# Side-chain requirements of a minibinder against a YceI-like protein

A site made largely of loops and a short helical stretch poses a mixed chemical problem: a binder must cover exposed aromatic and aliphatic side chains while accommodating the polar groups among them. Here the site belongs to a lipid/polyisoprenoid-binding YceI-like domain-containing protein from Burkholderiales, and a 67-residue minibinder meets it with two helices and their connecting loop.

Target sequence: MFRKCLLLILCCTGMSGYAADKYIVDQEHTYSNFEYKHWGLSLQRGRFDRNSGSIELDMENKTGSLQIAIEADSINTGSDTFNNILRSTSFFNAEKYPKIFFQSNKLVFNEDKLVQVEGDLTIKDVTRKVTVDITQFDCRFMIIYLKRACGANGYTKILRSDYGVGRYVPFVSDEVTLSFSVEAIKE

Starting binder sequence: SELKKRLAELEALGMRMMDLFVSIDAKAIEEGATESPEHKAHSKLMKRMMKAWFKEHKALEKAIAAQ

Folding the sequences together gives this model.
């Protein structure tokens, strides 16, 4: 009797190591926005329309990781002329650097809510650490998917000149606010 | 005031400078010339012109605030 109880206890304790769930970014409901000042007069906005990646979440241990890829040529400012300039060698050089990357293994939770993500942002050939403040985070089972899904919004600020994309500074602000809307569905 | 008039003129100049820079960049892209020595020289000049403009703009704002 004692050996059988001990084996059951060891079996139960051994299962705690498998807790991370993998989520796949829903490209149809995920986008990356940027916001900058034009002449100090107005906030102008653009976005990247194509975003992909995967997210691992361990809600029990309050840990996780994410790997996000943004298609640089999906940039959309509402101006074909400006979009072409931004794709060019003068900015993102999307032909040589087709993807912008964000990678993290440092997720900060307050109870069951993700509140901050610290990670590495790569634009062109420059990688810098950024901190993304999370302003909304929820997970729930979605009947329409028959799967768990998570959604989040967040923002961070960067200087464009730090990534070699500072053309037209200061007529177009060096500081930009990056804001993200992410939905992801459990695999 | 005279300083405010000079600031307005500088800002109007800046708008015309930006329109020109964008049109030159758009033309260089259309012609496949963004990596040419001529376009690189233009980019360096444009950067210097915007820096000079910004320096003057900050000086005028400071002078107006001191009135």

All structures and outcomes are computed, with each effect judged at a predicted interface rather than measured. Each candidate is made from, and compared with, the incumbent, the best design so far.

## 1. Aspartate 25 to tyrosine

Mutating aspartate 25 to tyrosine is predicted to reduce affinity. In the binder's first helix, Asp25 forms a salt bridge with target Arg167, hydrogen-bonds to target Tyr168 and rests against target Ile85. The variant cannot be placed reliably, but losing the charge and adding a bulky ring plausibly disrupts this arrangement.

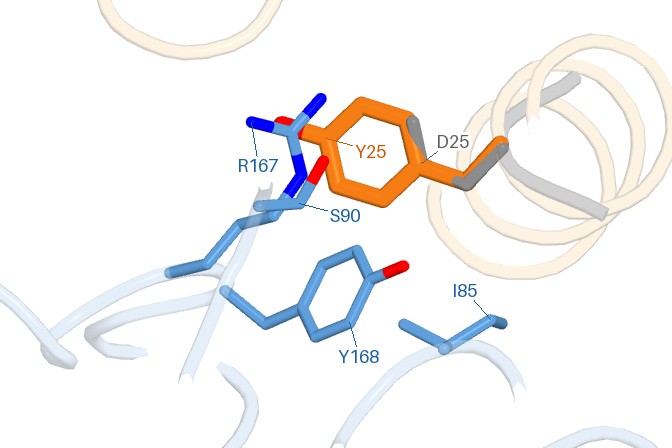
Aspartate 25 (gray) to tyrosine (orange), overlaid on the incumbent's pose, with target Ile85, Ser90, Arg167 and Tyr168 (blue). In every panel, a dashed line is a polar contact in that particular model; only those that persist from model to model count as bonds in the text.

## 2. Methionine 18 to tyrosine, aspartate 25 to phenylalanine

Following mutation of methionine 18 to tyrosine and aspartate 25 to phenylalanine, predicted binding is greatly reduced. Binder Met18, in the first helix, lies against target Trp39, Tyr168 and Phe171. Phenylalanine at position 25 cannot form a salt bridge, but the candidate's pose is uncertain and the loss cannot be assigned to either mutation alone.

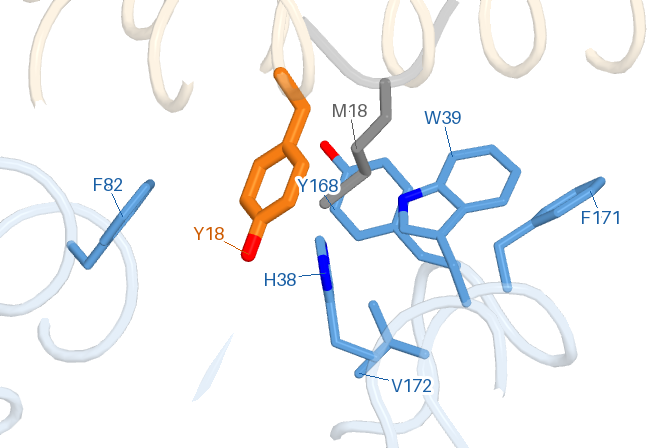
Methionine 18 to tyrosine, with target Trp39, Tyr168 and Phe171.

## 3. Methionine 46 to tyrosine

Relative to the incumbent, methionine 46 to tyrosine makes a poorer predicted binder. From the second helix, Met46 contacts target Arg167 and Tyr168. A rigid ring may fit there less readily than a flexible thioether chain, although no dependable pose is available to confirm this.

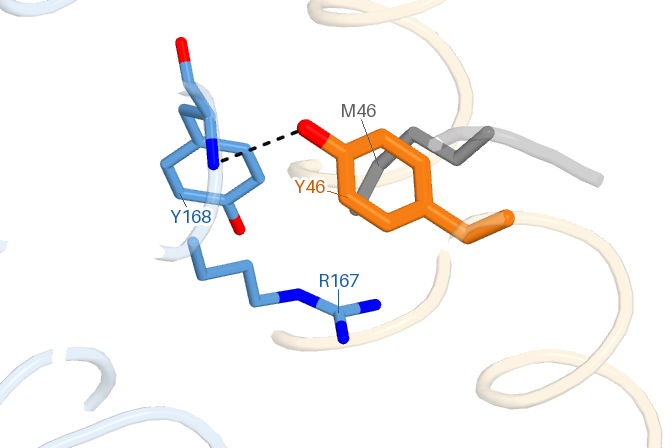
Methionine 46 to tyrosine, with target Arg167 and Tyr168.

## 4. Valine 22 to isoleucine

The valine 22 to isoleucine variant is predicted to engage the target about as strongly as the incumbent. This first-helix position exchanges contact with target Tyr168 for target Ile85, while binder Glu35 loses its packing against target Thr89. One hydrophobic contact appears to substitute for another, and Val22 stays.

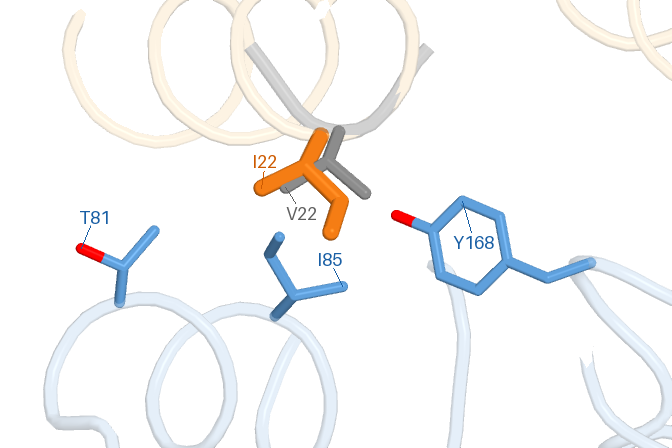
Valine 22 to isoleucine, with target Thr81, Ile85 and Tyr168.

## 5. Isoleucine 29 to methionine

The computed verdict on isoleucine 29 to methionine is reduced binding. Ile29, late in the first helix, sits against target Ile85 and Ser88. The variant's placement is unresolved, so it is only an inference that a longer, unbranched chain suits this spot poorly.

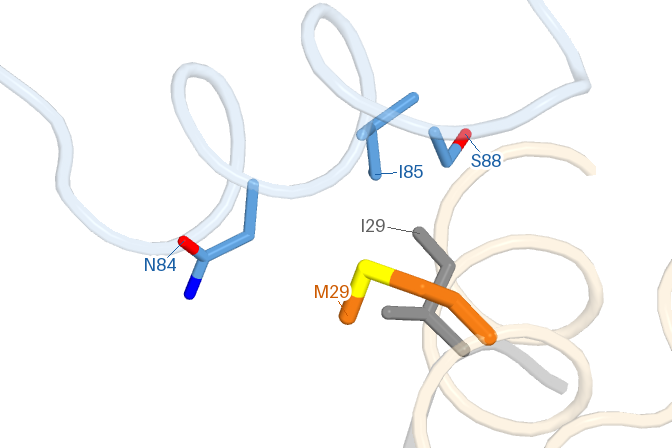
Isoleucine 29 to methionine, with target Asn84, Ile85 and Ser88.

## 6. Threonine 34 to glycine

Mutating threonine 34 to glycine is not expected to alter affinity appreciably. Thr34, in the binder's loop, hydrogen-bonds to target Thr89, which glycine only grazes. The bond seems to contribute little, perhaps because water can replace it. The incumbent stands.

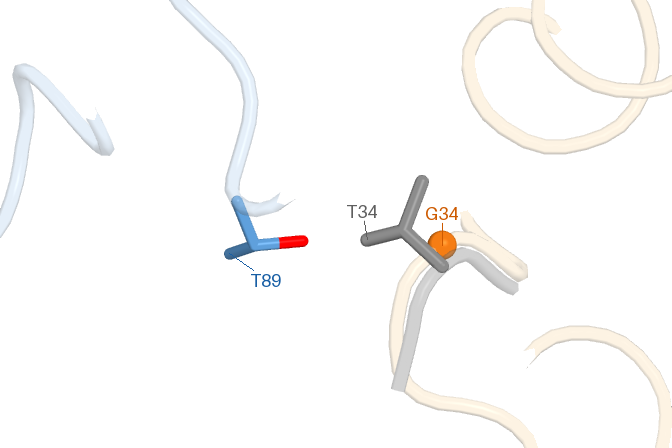
Threonine 34 to glycine, with target Thr89.

## 7. Aspartate 25 to asparagine, methionine 46 to aspartate

Following mutation of aspartate 25 to asparagine and methionine 46 to aspartate, modelled binding is reduced. Both original residues contact target Arg167 and Tyr168, whereas the candidate has no reliable pose. A new carboxylate at position 46 apparently cannot make up for neutralizing position 25 and removing the methionine, though the individual effects are inseparable.

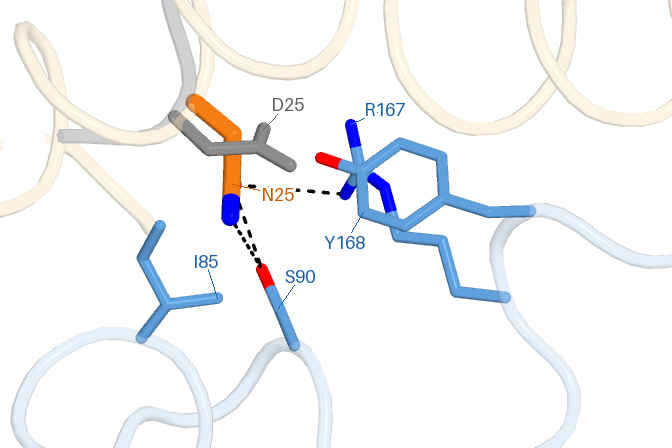
Aspartate 25 to asparagine, with target Ile85, Arg167 and Tyr168.

## 8. Aspartate 25 to serine, methionine 50 to tyrosine

Relative to the incumbent, aspartate 25 to serine with methionine 50 to tyrosine makes a far poorer predicted binder. Met50, in the second helix, lies against target Tyr168 and Phe171. Serine gives up the charge that pairs with target Arg167, and tyrosine may crowd the target's rings. With the binding geometry uncertain, either or both could be responsible.

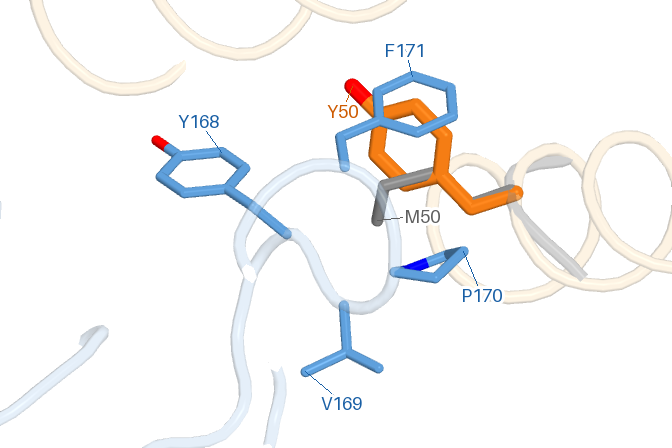
Methionine 50 to tyrosine, overlaid on the incumbent's pose, with target Tyr168, Val169, Pro170 and Phe171.

## 9. Valine 22 to leucine

The valine 22 to leucine variant is computed to bind about as strongly as the incumbent. Leucine keeps the contact with target Tyr168 and also reaches target Phe82. The extra reach brings no evident benefit, and the mutation is not retained.

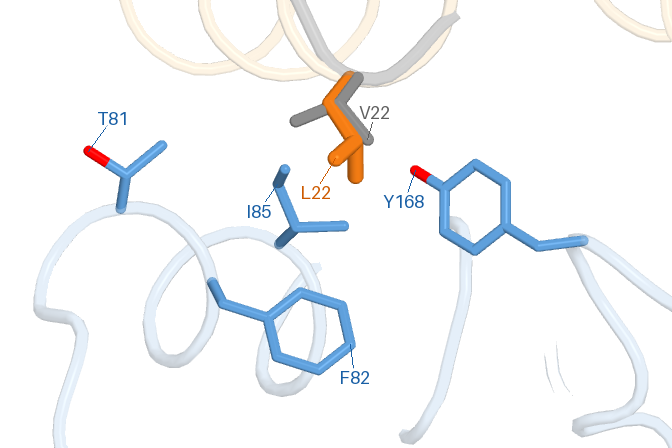
Valine 22 to leucine, with target Phe82, Ile85 and Tyr168.

## 10. Glutamate 35 to threonine

The predicted verdict on glutamate 35 to threonine is essentially unchanged binding. Glu35, in the binder's loop, both touches and hydrogen-bonds to target Thr89, while threonine keeps only the packing. As at position 34, the hydrogen bond appears individually dispensable. Glu35 stays.

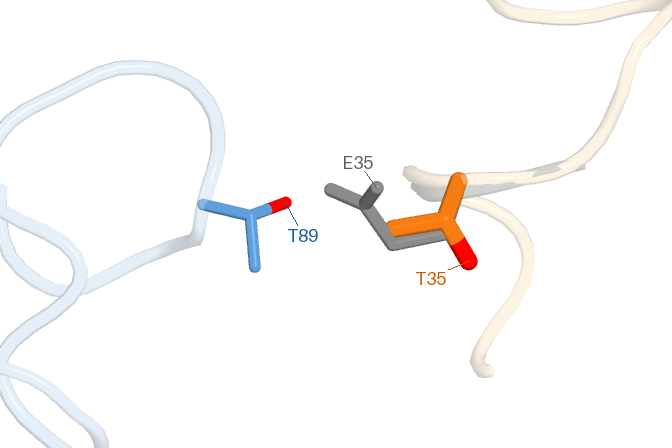
Glutamate 35 to threonine, with target Thr89.

## 11. Isoleucine 29 to valine

Mutating isoleucine 29 to valine is predicted to boost affinity. Although one carbon smaller, valine keeps the contacts with target Ile85 and Ser88 and adds target Asn84. Together with the methionine result, this suggests that a compact, branched side chain lets the helix settle more closely. This candidate becomes the incumbent.

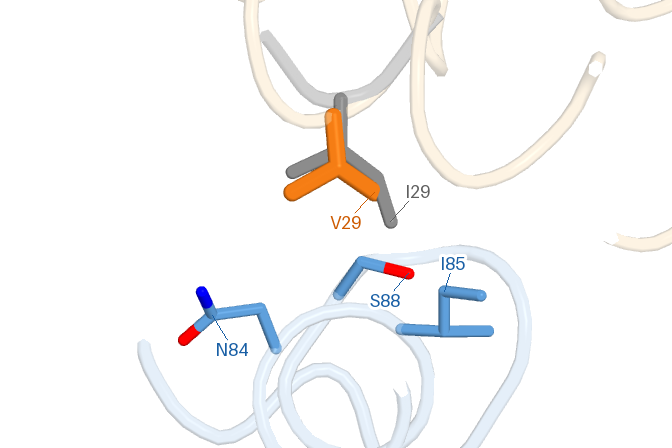
Isoleucine 29 to valine, with target Asn84, Ile85 and Ser88.

## 12. Methionine 18 to tyrosine, phenylalanine 54 to aspartate

Following mutation of methionine 18 to tyrosine and phenylalanine 54 to aspartate, predicted binding is enhanced. Tyr18 retains methionine's contacts with target Trp39, Tyr168 and Phe171 and extends to target His38 and Val172. In the second helix, Asp54 touches target Pro170 as phenylalanine does, and binder Trp53 now reaches that proline too.

A ring may suit the aromatic patch, and a smaller residue at position 54 may give Trp53 room, but neither mutation is tested alone. Both are carried forward. Tyr18 is evidently tolerated here, which casts suspicion on the loss of Asp25 in candidate 2.

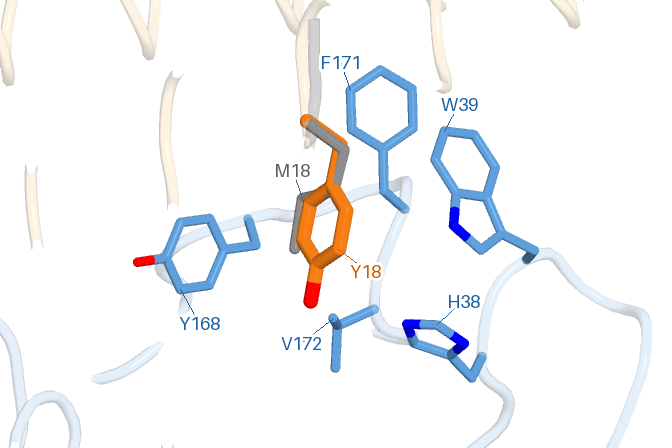
Methionine 18 to tyrosine, with target His38, Trp39, Tyr168, Phe171 and Val172.

## 13. Aspartate 25 to glutamate

Relative to the incumbent, aspartate 25 to glutamate makes a far poorer predicted binder. Glutamate preserves the salt bridge to target Arg167 and the contact with target Ile85. It gains a hydrogen bond to target Ser90, but loses both packing and hydrogen bonding with target Tyr168. Charge alone thus seems insufficient: aspartate's shorter chain probably positions the carboxylate to serve the arginine and tyrosine together.

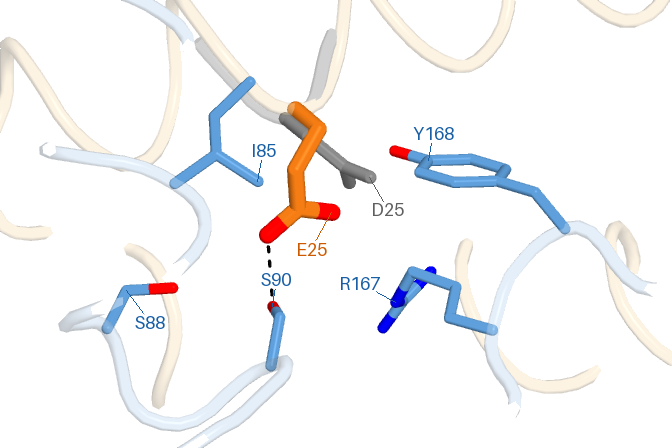
Aspartate 25 to glutamate, with target Ile85, Ser90, Arg167 and Tyr168.

## 14. Tyrosine 18 to leucine

The tyrosine 18 to leucine variant is expected to engage the target about as strongly as the incumbent. Leucine gives up target His38 and Val172 but still covers target Trp39, Tyr168 and Phe171. Hydrophobic coverage of these rings therefore appears to matter more than aromaticity at position 18. Tyr18 remains.

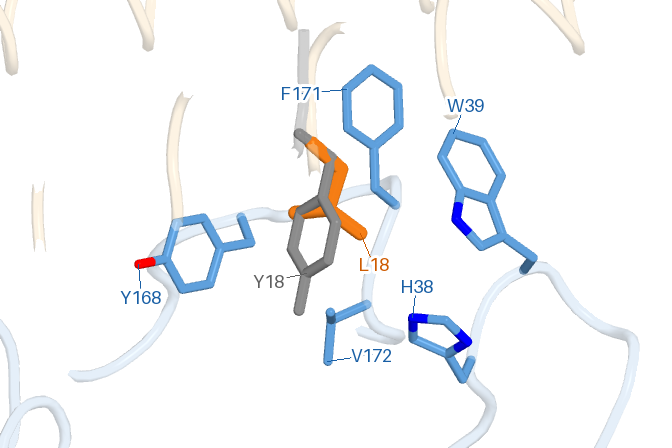
Tyrosine 18 to leucine, with target His38, Trp39, Tyr168, Phe171 and Val172.

## 15. Aspartate 54 to glutamate

The computed verdict on aspartate 54 to glutamate is essentially unchanged binding. Both acids lean on target Pro170, a contact that presumably demands less exact geometry than the polar bonds at position 25. Asp54 is kept.

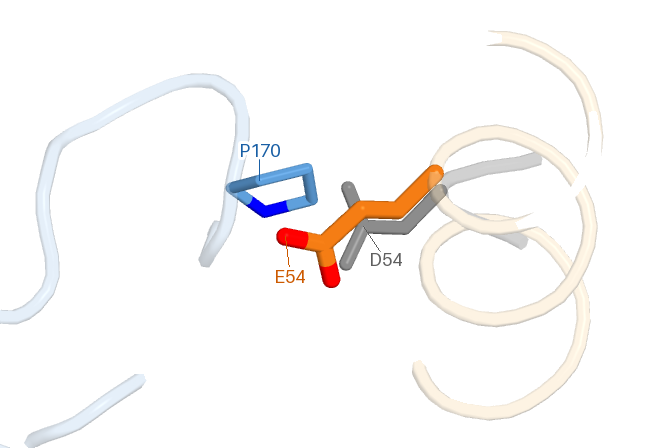
Aspartate 54 to glutamate, with target Pro170.

## 16. Methionine 50 to serine

Mutating methionine 50 to serine is predicted to raise affinity. Methionine's packing against target Tyr168 and Phe171 gives way to glancing contacts with target Val169, Pro170 and Phe171, while binder Phe21 gains contact with target Tyr168. Removing bulk from the second helix may let the target's loop settle against the first, a reading compatible with candidate 8. Ser50 is carried forward.

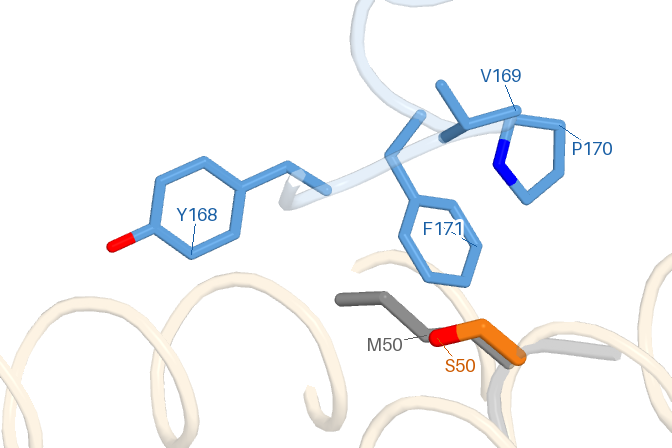
Methionine 50 to serine, with target Tyr168, Val169, Pro170 and Phe171.

## 17. Valine 22 to leucine

Following mutation of valine 22 to leucine in the current incumbent, modelled binding is about the same. As in candidate 9, leucine adds target Phe82 to the existing contact with target Tyr168. The position seems tolerant of modest changes in aliphatic size, and Val22 stays.

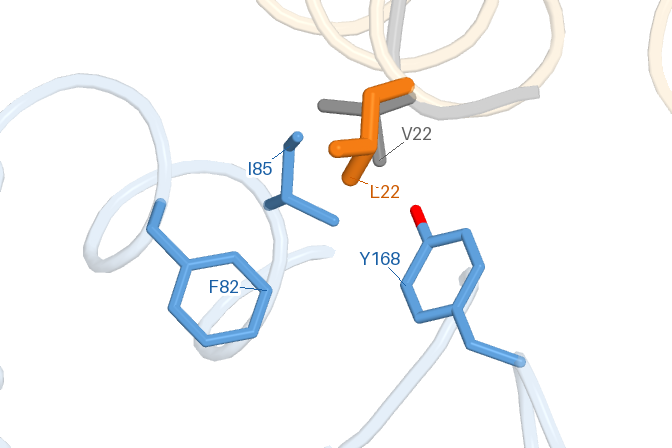
Valine 22 to leucine, with target Phe82, Ile85 and Tyr168.

## 18. Aspartate 54 to tryptophan

Relative to the incumbent, aspartate 54 to tryptophan makes a roughly equivalent predicted binder. The indole keeps the contact with target Pro170 and adds target Val169. Neither negative charge nor small size thus appears necessary here, which weakens the idea that shrinking this residue helps in candidate 12. The mutation is not adopted.

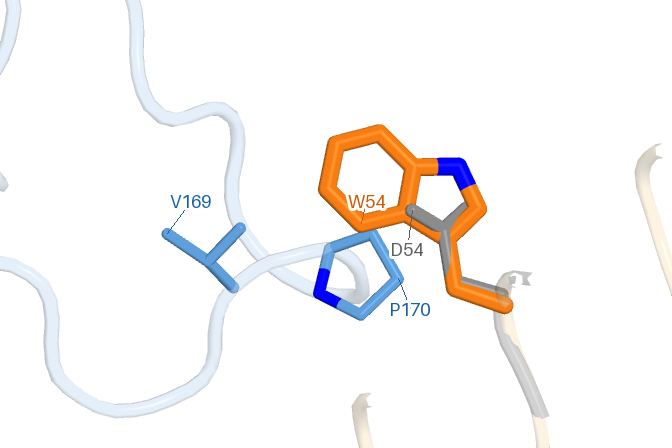
Aspartate 54 to tryptophan, with target Val169 and Pro170.

## The resulting design and the target's preferences

The best design is candidate 16, which is predicted to bind far better than the start. It combines methionine 18 to tyrosine, isoleucine 29 to valine, methionine 50 to serine and phenylalanine 54 to aspartate, and its interface is modelled with confidence.

Final binder sequence: SELKKRLAELEALGMRMYDLFVSIDAKAVEEGATESPEHKAHSKLMKRMSKAWDKEHKALEKAIAAQ

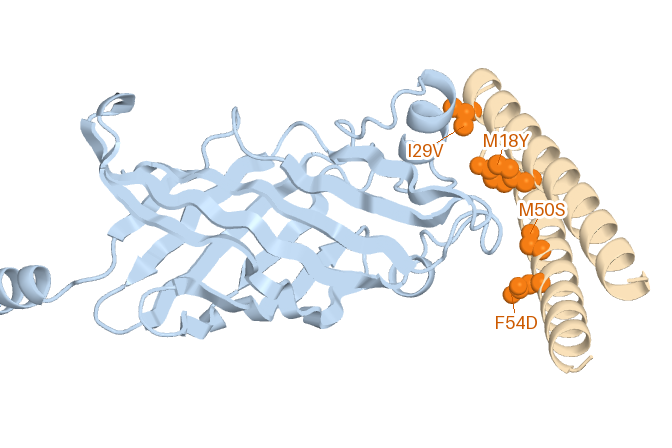
The final complex, with the target pale blue, the binder pale orange and side chains that differ from the start as orange spheres.

The predictions favor a precise polar anchor beside a broad hydrophobic contact. The anchor is aspartate at binder position 25, engaging target Arg167 and Tyr168, with binder Ser43 also hydrogen-bonding to the arginine. Binder Met15, Tyr18, Phe21, Val22 and Trp53 together cover target Trp39, Tyr168 and Phe171. Tyrosine or leucine serves at position 18, and valine, isoleucine or leucine at position 22. Smaller residues are favored at positions 29 and 50, namely valine and serine, while positions 34, 35 and 54 tolerate the substitutions tried.

The predictions disfavor replacing binder Asp25, even with glutamate, as well as a long chain at position 29, tyrosine at position 46 and probably bulk at position 50. They favor side chains that fit around the target's Arg167 and aromatic patch over those that merely touch more of its surface.